Researcher: The target is a thioredoxin domain-containing protein from Pseudomonadota: MTVPSWVGKVEELDATAFNRLARSSNVPILLYIGAPWCPPCTTMGPAVEKAAEDFGGHVRVVKVNAATDSQLLNSLKVAAVPMIVLYGEYGRELGRYLGNLSAREISRWVRTKFSQEQQEAYALVS

The starting binder is: DNIGNYVLFFFKTKKKRDKFKKLVRKRLKKADIPEMKDRVDSNGYALMVKETKDLKKLMKIYKEV

Structure prediction before any mutation:
């Protein structure tokens, strides 16, 4: 009866933890890629946190620090930040967005990556 | 200028960053060339680039350098 600890939150993971999670997850994953020294990321980080609260248990949200995990950036072919990447079940990449979004815009962008049937099942329709 | 309207590109060397800037200026119309500001940090060479409608084209140019 306990809510998983990740629900409504943004967990910071390293590359190994993220790759393991993505391969085993039965819920979609929103990956946020940013850096503390990245001036444009100062607005995107809080927006991602708010979106995570809104997703609840329907989308798991994680972040990786571009400053500390260059191997993950290379494997994901990430050229620039801030970036979000959406993964479906078991690590299938559904899309990515480079740039800044508000929490509402993040939620809208995520919804565009699911079929209408999935949106209804996840209660993502507004 | 609001830094929330930029993205930050990463380059391993100054030479690659300079080549990227040259290719962007060569391939885009002058009016479409985004503002680009050099950055130096502890992790290498970075470039702040103002968000632009041509961001996908910039990503393609990045792969070439």
């Amino acid at each position: 009866m306990t809510v998983p600890s990740w629900v409504g939150k943004v967990e910071e993971l390293d590359a190994t933890a993220f790759n393991r999670l993505a391969r085993s997850s039965n819920v979609p994953i929103l990956l946020y890629i940013g850096a503390p020294w990245c001036p444009p990321c100062t607005t995107m980080g809080p927006a991602v946190e708010k979106a995570a609260e809104d997703f609840g248990g329907h989308v798991r949200v994680v972040k990786v620090n571009a400053a500390t995990d260059s191997q993950l950036l290379n494997s994901l072919k990430v050229a620039a930040v801030p970036m979000i990447v959406l993964y479906g079940e078991y690590g299938r990449e559904l899309g990515r967005y480079l740039g800044n979004l508000s929490a509402r815009e993040i939620s809208r962008w995520v919804r565009t990556k699911f079929s209408q049937e999935q949106q209804e099942a996840y209660a993502l329709v507004s | 200028d609001n830094i929330g309207n930029y993205v930050l590109f990463f380059f391993k060397t100054k030479k690659k960053r300079d080549k990227f800037k040259k290719l962007v200026r060569k391939r885009l119309k002058k009016a479409d060339i985004p503002e680009m500001k050099d950055r130096v940090d502890s992790n290498g060479y970075a470039l702040m680039v103002k968000e632009t409608k041509d961001l996908k084209k910039l990503m393609k140019i990045y792969k070439e350098v």

Modeller: All structures and outcomes here are computed predictions, with no experimental confirmation.

Researcher: Do Leu8→Ala and Phe9→Lys make the binder bind the target better?

Modeller: No, predicted binding is far worse. In the binder's first strand, Leu8 rests against target Trp37 and Val81, and Phe9 against target Ala79 and Ala80. The mutant has no reliable pose, plausibly because it loses hydrophobic packing, though either edit could be responsible.

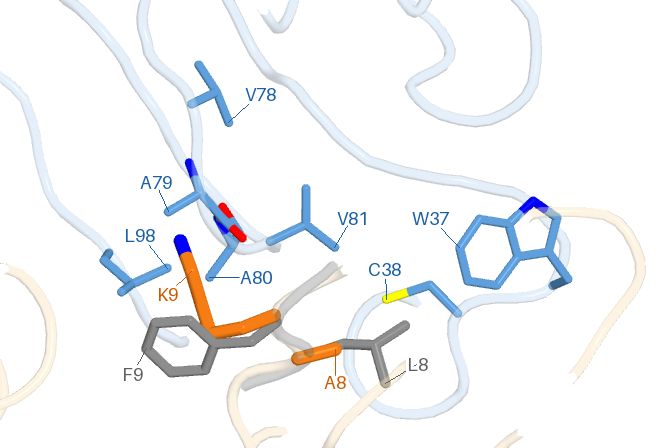
Leu8→Ala and Phe9→Lys laid onto the earlier pose, with old side chains gray, new ones orange and target residues, including Trp37 and Val81, blue. These views use one predicted model apiece and draw its polar contacts as dashes; a bond that most other predictions lack is treated as absent in the text.

Researcher: Do Arg39→Ile and Asp41→Val hurt binding?

Modeller: Yes, they hurt predicted binding. In the binder's second strand, Arg39 grazes target Pro39 and Asp41 lies against target Trp37. The mutant's placement is uncertain, so its contacts offer no explanation.

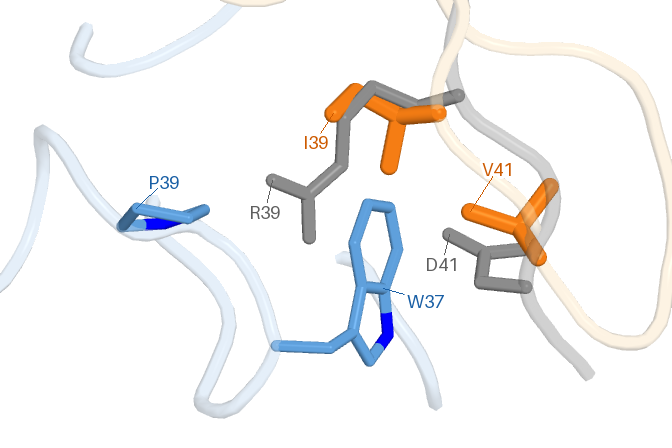
Arg39→Ile and Asp41→Val near target Trp37 and Pro39.

Researcher: Do Gly4→Ser and Met59→His make the binder stickier?

Modeller: No, it is predicted to be about equally sticky. Binder loop residue 4 keeps its backbone hydrogen bond to target Asn100 and gains packing with Thr43. In the binder's second helix, His59 largely loses methionine's packing against target Ala79 and Leu98. Gains and losses may cancel, and the starting design stays.

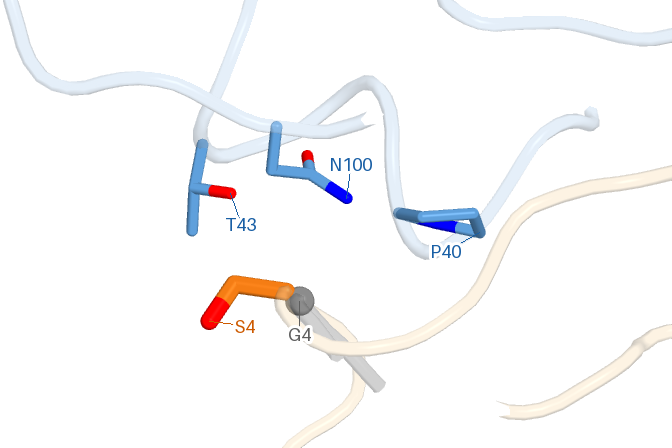
Gly4→Ser near target Pro40, Thr43 and Asn100.

Researcher: Does Tyr6→Gly improve binding?

Modeller: Yes, predicted binding goes up, making this the best design so far. This first-strand position gives up packing with target Pro40 and a backbone hydrogen bond to Asn100, which hardly explains a gain. The benefit may lie elsewhere: binder Phe10 now reaches target Ala66 and Leu73, and binder Met48 reaches target Pro39.

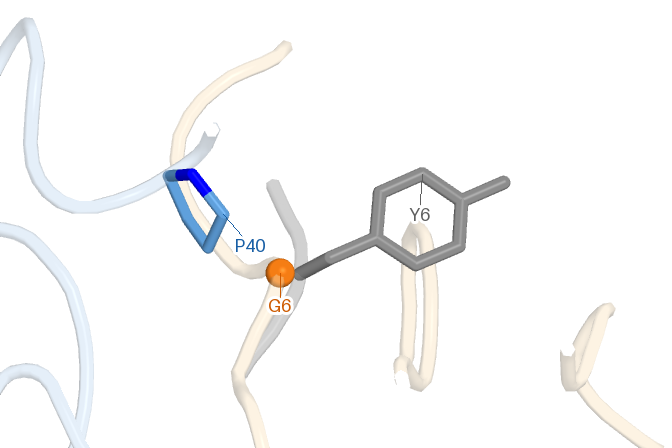
Tyr6→Gly beside target Pro40.

Researcher: Do Gly6→Pro and Tyr62→Phe hurt that design?

Modeller: Yes, modelled binding suffers badly. Beforehand, binder Gly6 skims target Pro40, Pro82 and Asn100, while Tyr62, in the binder's second helix, meets target Ala79. No dependable pose remains. Proline restricts the backbone and might distort the strand, but its effect is not isolated.

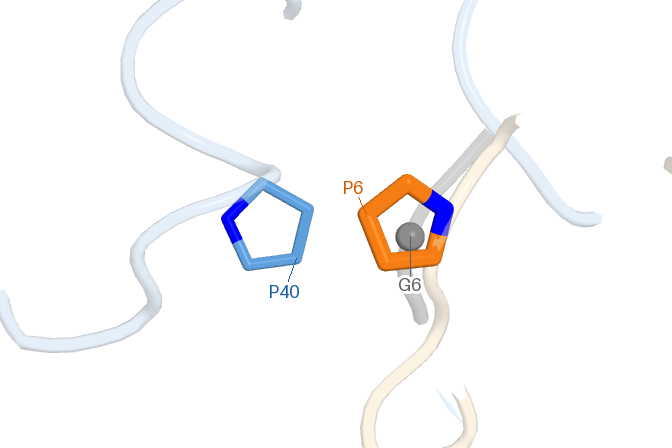
Gly6→Pro beside target Pro40.

Researcher: Is the binder stickier with Ser42→Pro and Tyr62→Thr?

Modeller: Yes, it is predicted to be stickier, and both edits carry forward. Binder loop residue 42 trades a hydrogen bond to the backbone of target Ala67 for packing against Trp37. Binder Thr62 still meets target Ala79, although binder Met59 no longer does. Proline rings sit well against aromatic faces, which may help, but the gain belongs to the pair.

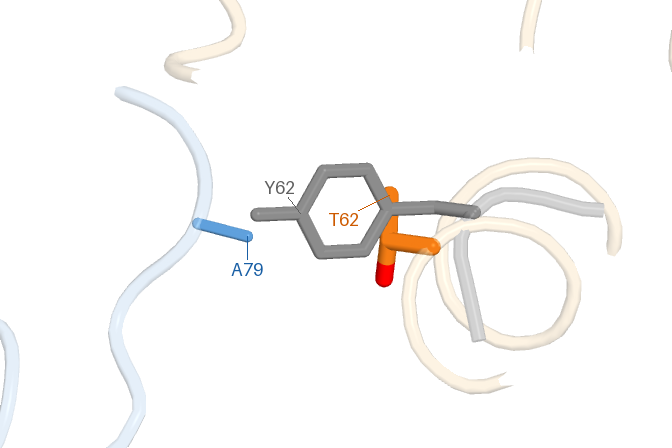
Tyr62→Thr beside target Ala79.

Researcher: Do Arg39→Leu and Met48→Ile make it bind better?

Modeller: No, predicted binding stays about the same, so neither is kept. Binder residue 39 only brushes the target either way. In the binder's third strand, Ile48 retains methionine's contact with target Pro39 but loses Pro40, suggesting some tolerance here.

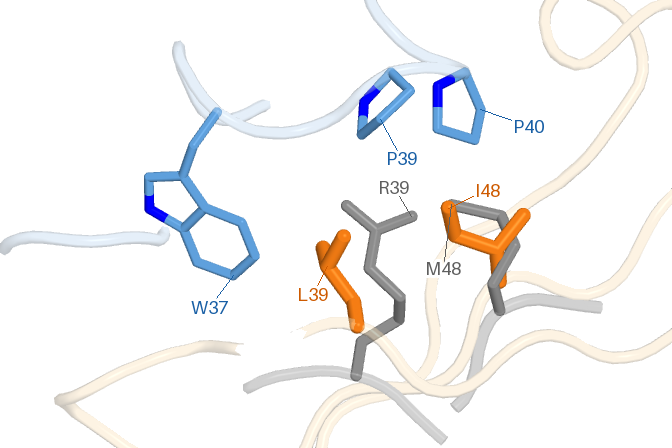
Arg39→Leu and Met48→Ile near target Trp37, Pro39 and Pro40.

Researcher: Do Val7→His and Asn43→Pro weaken binding?

Modeller: Yes, computed binding is far worse. Binder Val7 sits against target Val81 and Leu98, while binder loop residue Asn43 hydrogen-bonds to the target backbone at Ala66 and Ala67. The mutant cannot be placed reliably. Polar histidine may suit that greasy patch poorly, and proline cannot donate those bonds.

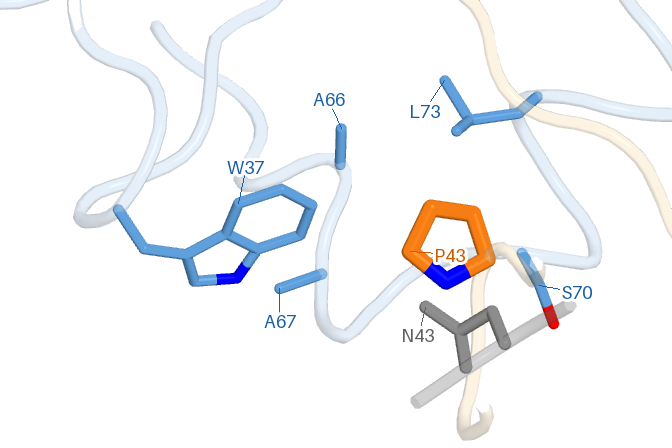
Asn43→Pro near target Trp37, Ala66, Ala67 and Ser70.

Researcher: Does Gly6→Ser make it stickier?

Modeller: No, it is about equally sticky in the prediction, and glycine stays. Binder Ser6 turns a glancing contact with target Pro40 into packing. That may be offset as binder Ile3 loses its packing with target Pro39, and binder Phe10 with target Trp37.

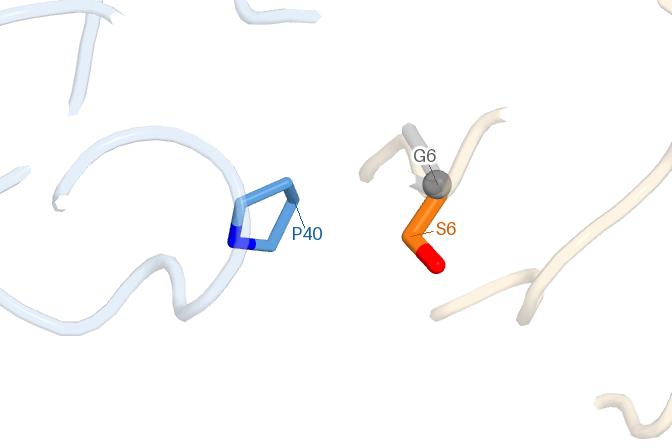
Gly6→Ser beside target Pro40.

Researcher: Do Ile3→Asp and Asn43→Pro hurt binding?

Modeller: Yes, predicted binding drops. Binder loop residue Ile3 leans on target Pro39, whereas aspartate finds no lasting partner. Binder Pro43 reaches target Trp37 but forfeits asparagine's hydrogen bonds, and binder Thr62 loses target Ala79. Any of these losses could contribute.

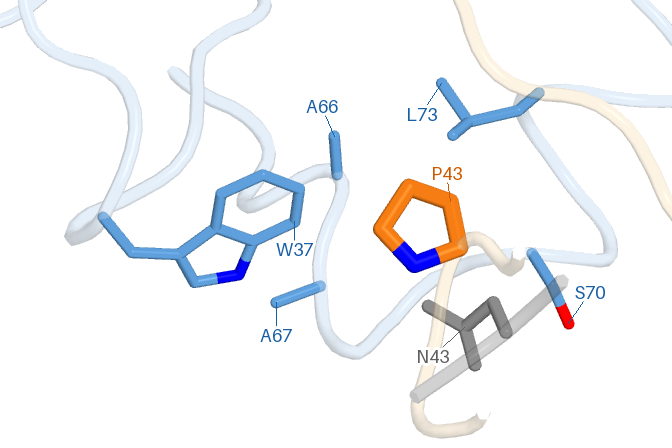
Asn43→Pro with target Trp37, Ala66, Ala67 and Leu73.

Researcher: Does it bind better with Gly6→Tyr and Val7→His?

Modeller: No, it is predicted to bind far worse. Binder Gly6 only skims the target, while Val7 lies against target Val81 and Leu98, and the mutant has no trustworthy pose. Both His7 mutants fare badly, which casts suspicion on histidine, though it never appears alone.

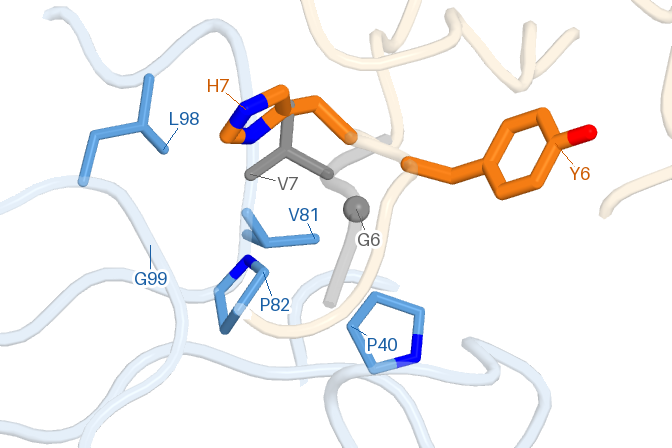
Gly6→Tyr and Val7→His near target Pro40, Val81 and Leu98.

Researcher: Do Ile3→Leu and Asn5→Phe make it stickier?

Modeller: No, it is modelled as less sticky. In this binder loop, Phe5 presses against target Asn100, which asparagine only grazes. However, binder residue 3 leaves target Pro39, and binder Gly4 loses its backbone hydrogen bond to target Asn100. The new packing may not repay those losses.

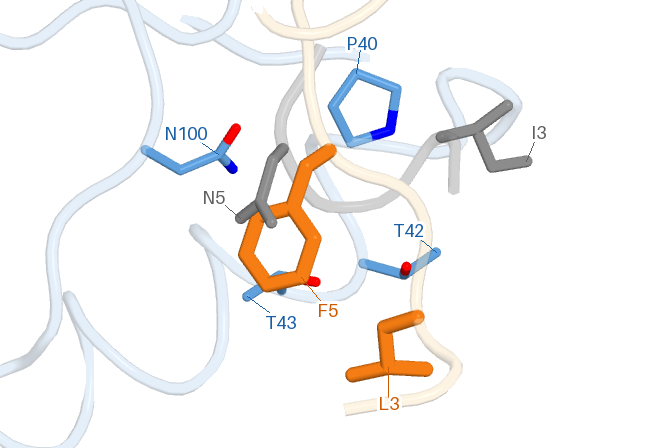
Ile3→Leu and Asn5→Phe near target Thr43 and Asn100, with the old binder laid onto the new pose.

Researcher: Does Leu8→Ala alone improve binding?

Modeller: No, predicted binding is worse. Binder Leu8 nestles against target Trp37, Cys38 and Val81. Alanine keeps the backbone hydrogen bond with target Val81 but packs only against Trp37. Backbone pairing apparently needs support from a side chain large enough to cover this hydrophobic patch.

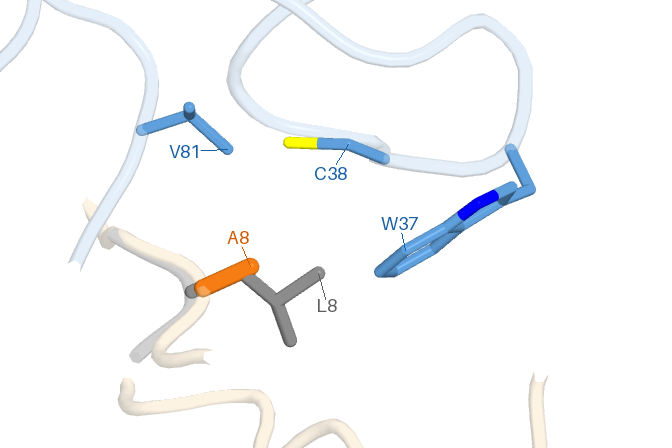
Leu8→Ala near target Trp37, Cys38 and Val81.

Researcher: Does Asn43→Lys hurt?

Modeller: Yes, it hurts computed binding. Binder Asn43 bonds to the backbone of target Ala66 and Ala67 and rests against Ser70. Lysine makes no stable contact, and binder Thr62 loses target Ala79. In this design, a short amide seems to fit better than a long, charged chain.

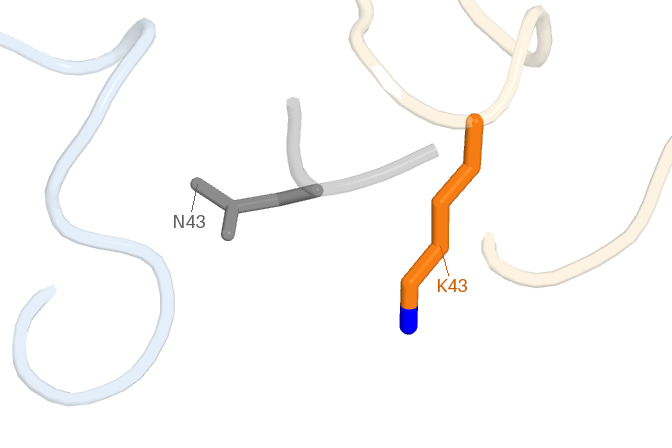
Asn43→Lys, with the old binder laid onto the new pose and no target residue near enough to draw.

Researcher: Do Leu8→Trp and Asp41→Ile make it stickier?

Modeller: Yes, it is predicted to be stickier and becomes the best design so far. Binder Trp8 keeps the backbone bond with target Val81 and the packing with Trp37 and Cys38, while trading Val81 packing for Pro39 and Pro40. Binder Ile41 meets target Trp37 as aspartate does, but without a charge. Broader hydrophobic cover from either edit may outweigh binder Asn43 losing target Ala67 and Ser70.

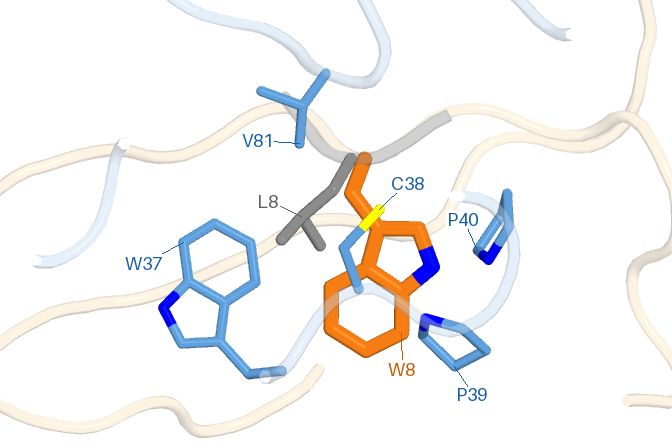
Leu8→Trp near target Trp37, Cys38, Pro39, Pro40 and Val81.

Researcher: Do Asn5→Glu and Gly6→Tyr make that design bind better?

Modeller: Yes, predicted binding rises, and both are kept. Binder residue 5 loses its faint contact with target Asn100, but the backbone of binder Tyr6 now hydrogen-bonds to that residue, as does binder Glu51. Those bonds may explain the gain. Since removing Tyr6 helps the starting design, its value may depend on its neighbours, or Glu5 may supply the benefit.

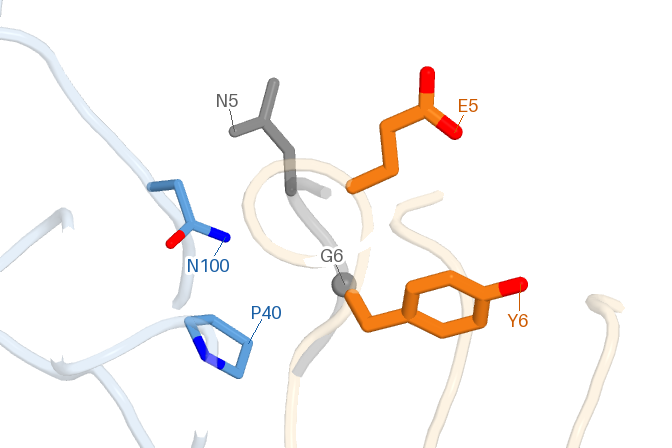
Asn5→Glu and Gly6→Tyr near target Pro40 and Asn100.

Researcher: Which design is best overall?

Modeller: That mutant, which has a confidently modelled interface and is predicted to bind far better than the start. Its net edits are Asn5→Glu, Leu8→Trp, Asp41→Ile, Ser42→Pro and Tyr62→Thr, giving: DNIGEYVWFFFKTKKKRDKFKKLVRKRLKKADIPEMKDRVIPNGYALMVKETKDLKKLMKITKEV

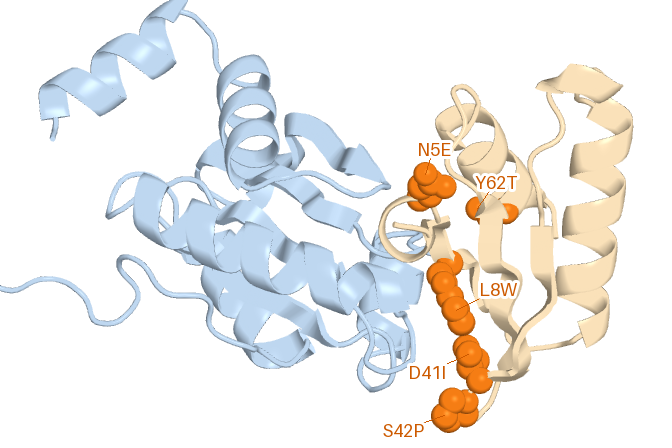
The final complex, with the target pale blue, the binder pale orange and side chains that differ from the start as orange spheres.

Researcher: What does this target want from a binder?

Modeller: The predictions favor a hydrophobic binder strand whose residues 8 and 10 pair with the backbone of target Val81 and Ala79. Binder position 8 wants a large nonpolar side chain, with tryptophan covering target Trp37 through Pro40. Binder Val7 and Phe9 meet target Leu98, while binder Phe10, never varied, reaches target Trp37, Ala66 and Leu73.

Around that strand, the favored design puts nonpolar Ile41 and Pro42 against target Trp37. Its second helix sets Leu55 and Met59 against target Leu98, and Thr62 against target Ala79. Its Glu51 and Tyr6 backbone supply hydrogen bonds to target Asn100. The retained substitutions all come from paired edits, so their individual worth is uncertain.

The predictions argue against alanine at binder position 8 and against lysine in place of Asn43. On the weaker evidence of paired edits, they also discourage proline at binder positions 6 and 43, histidine at 7, lysine at 9 and replacing Ile3.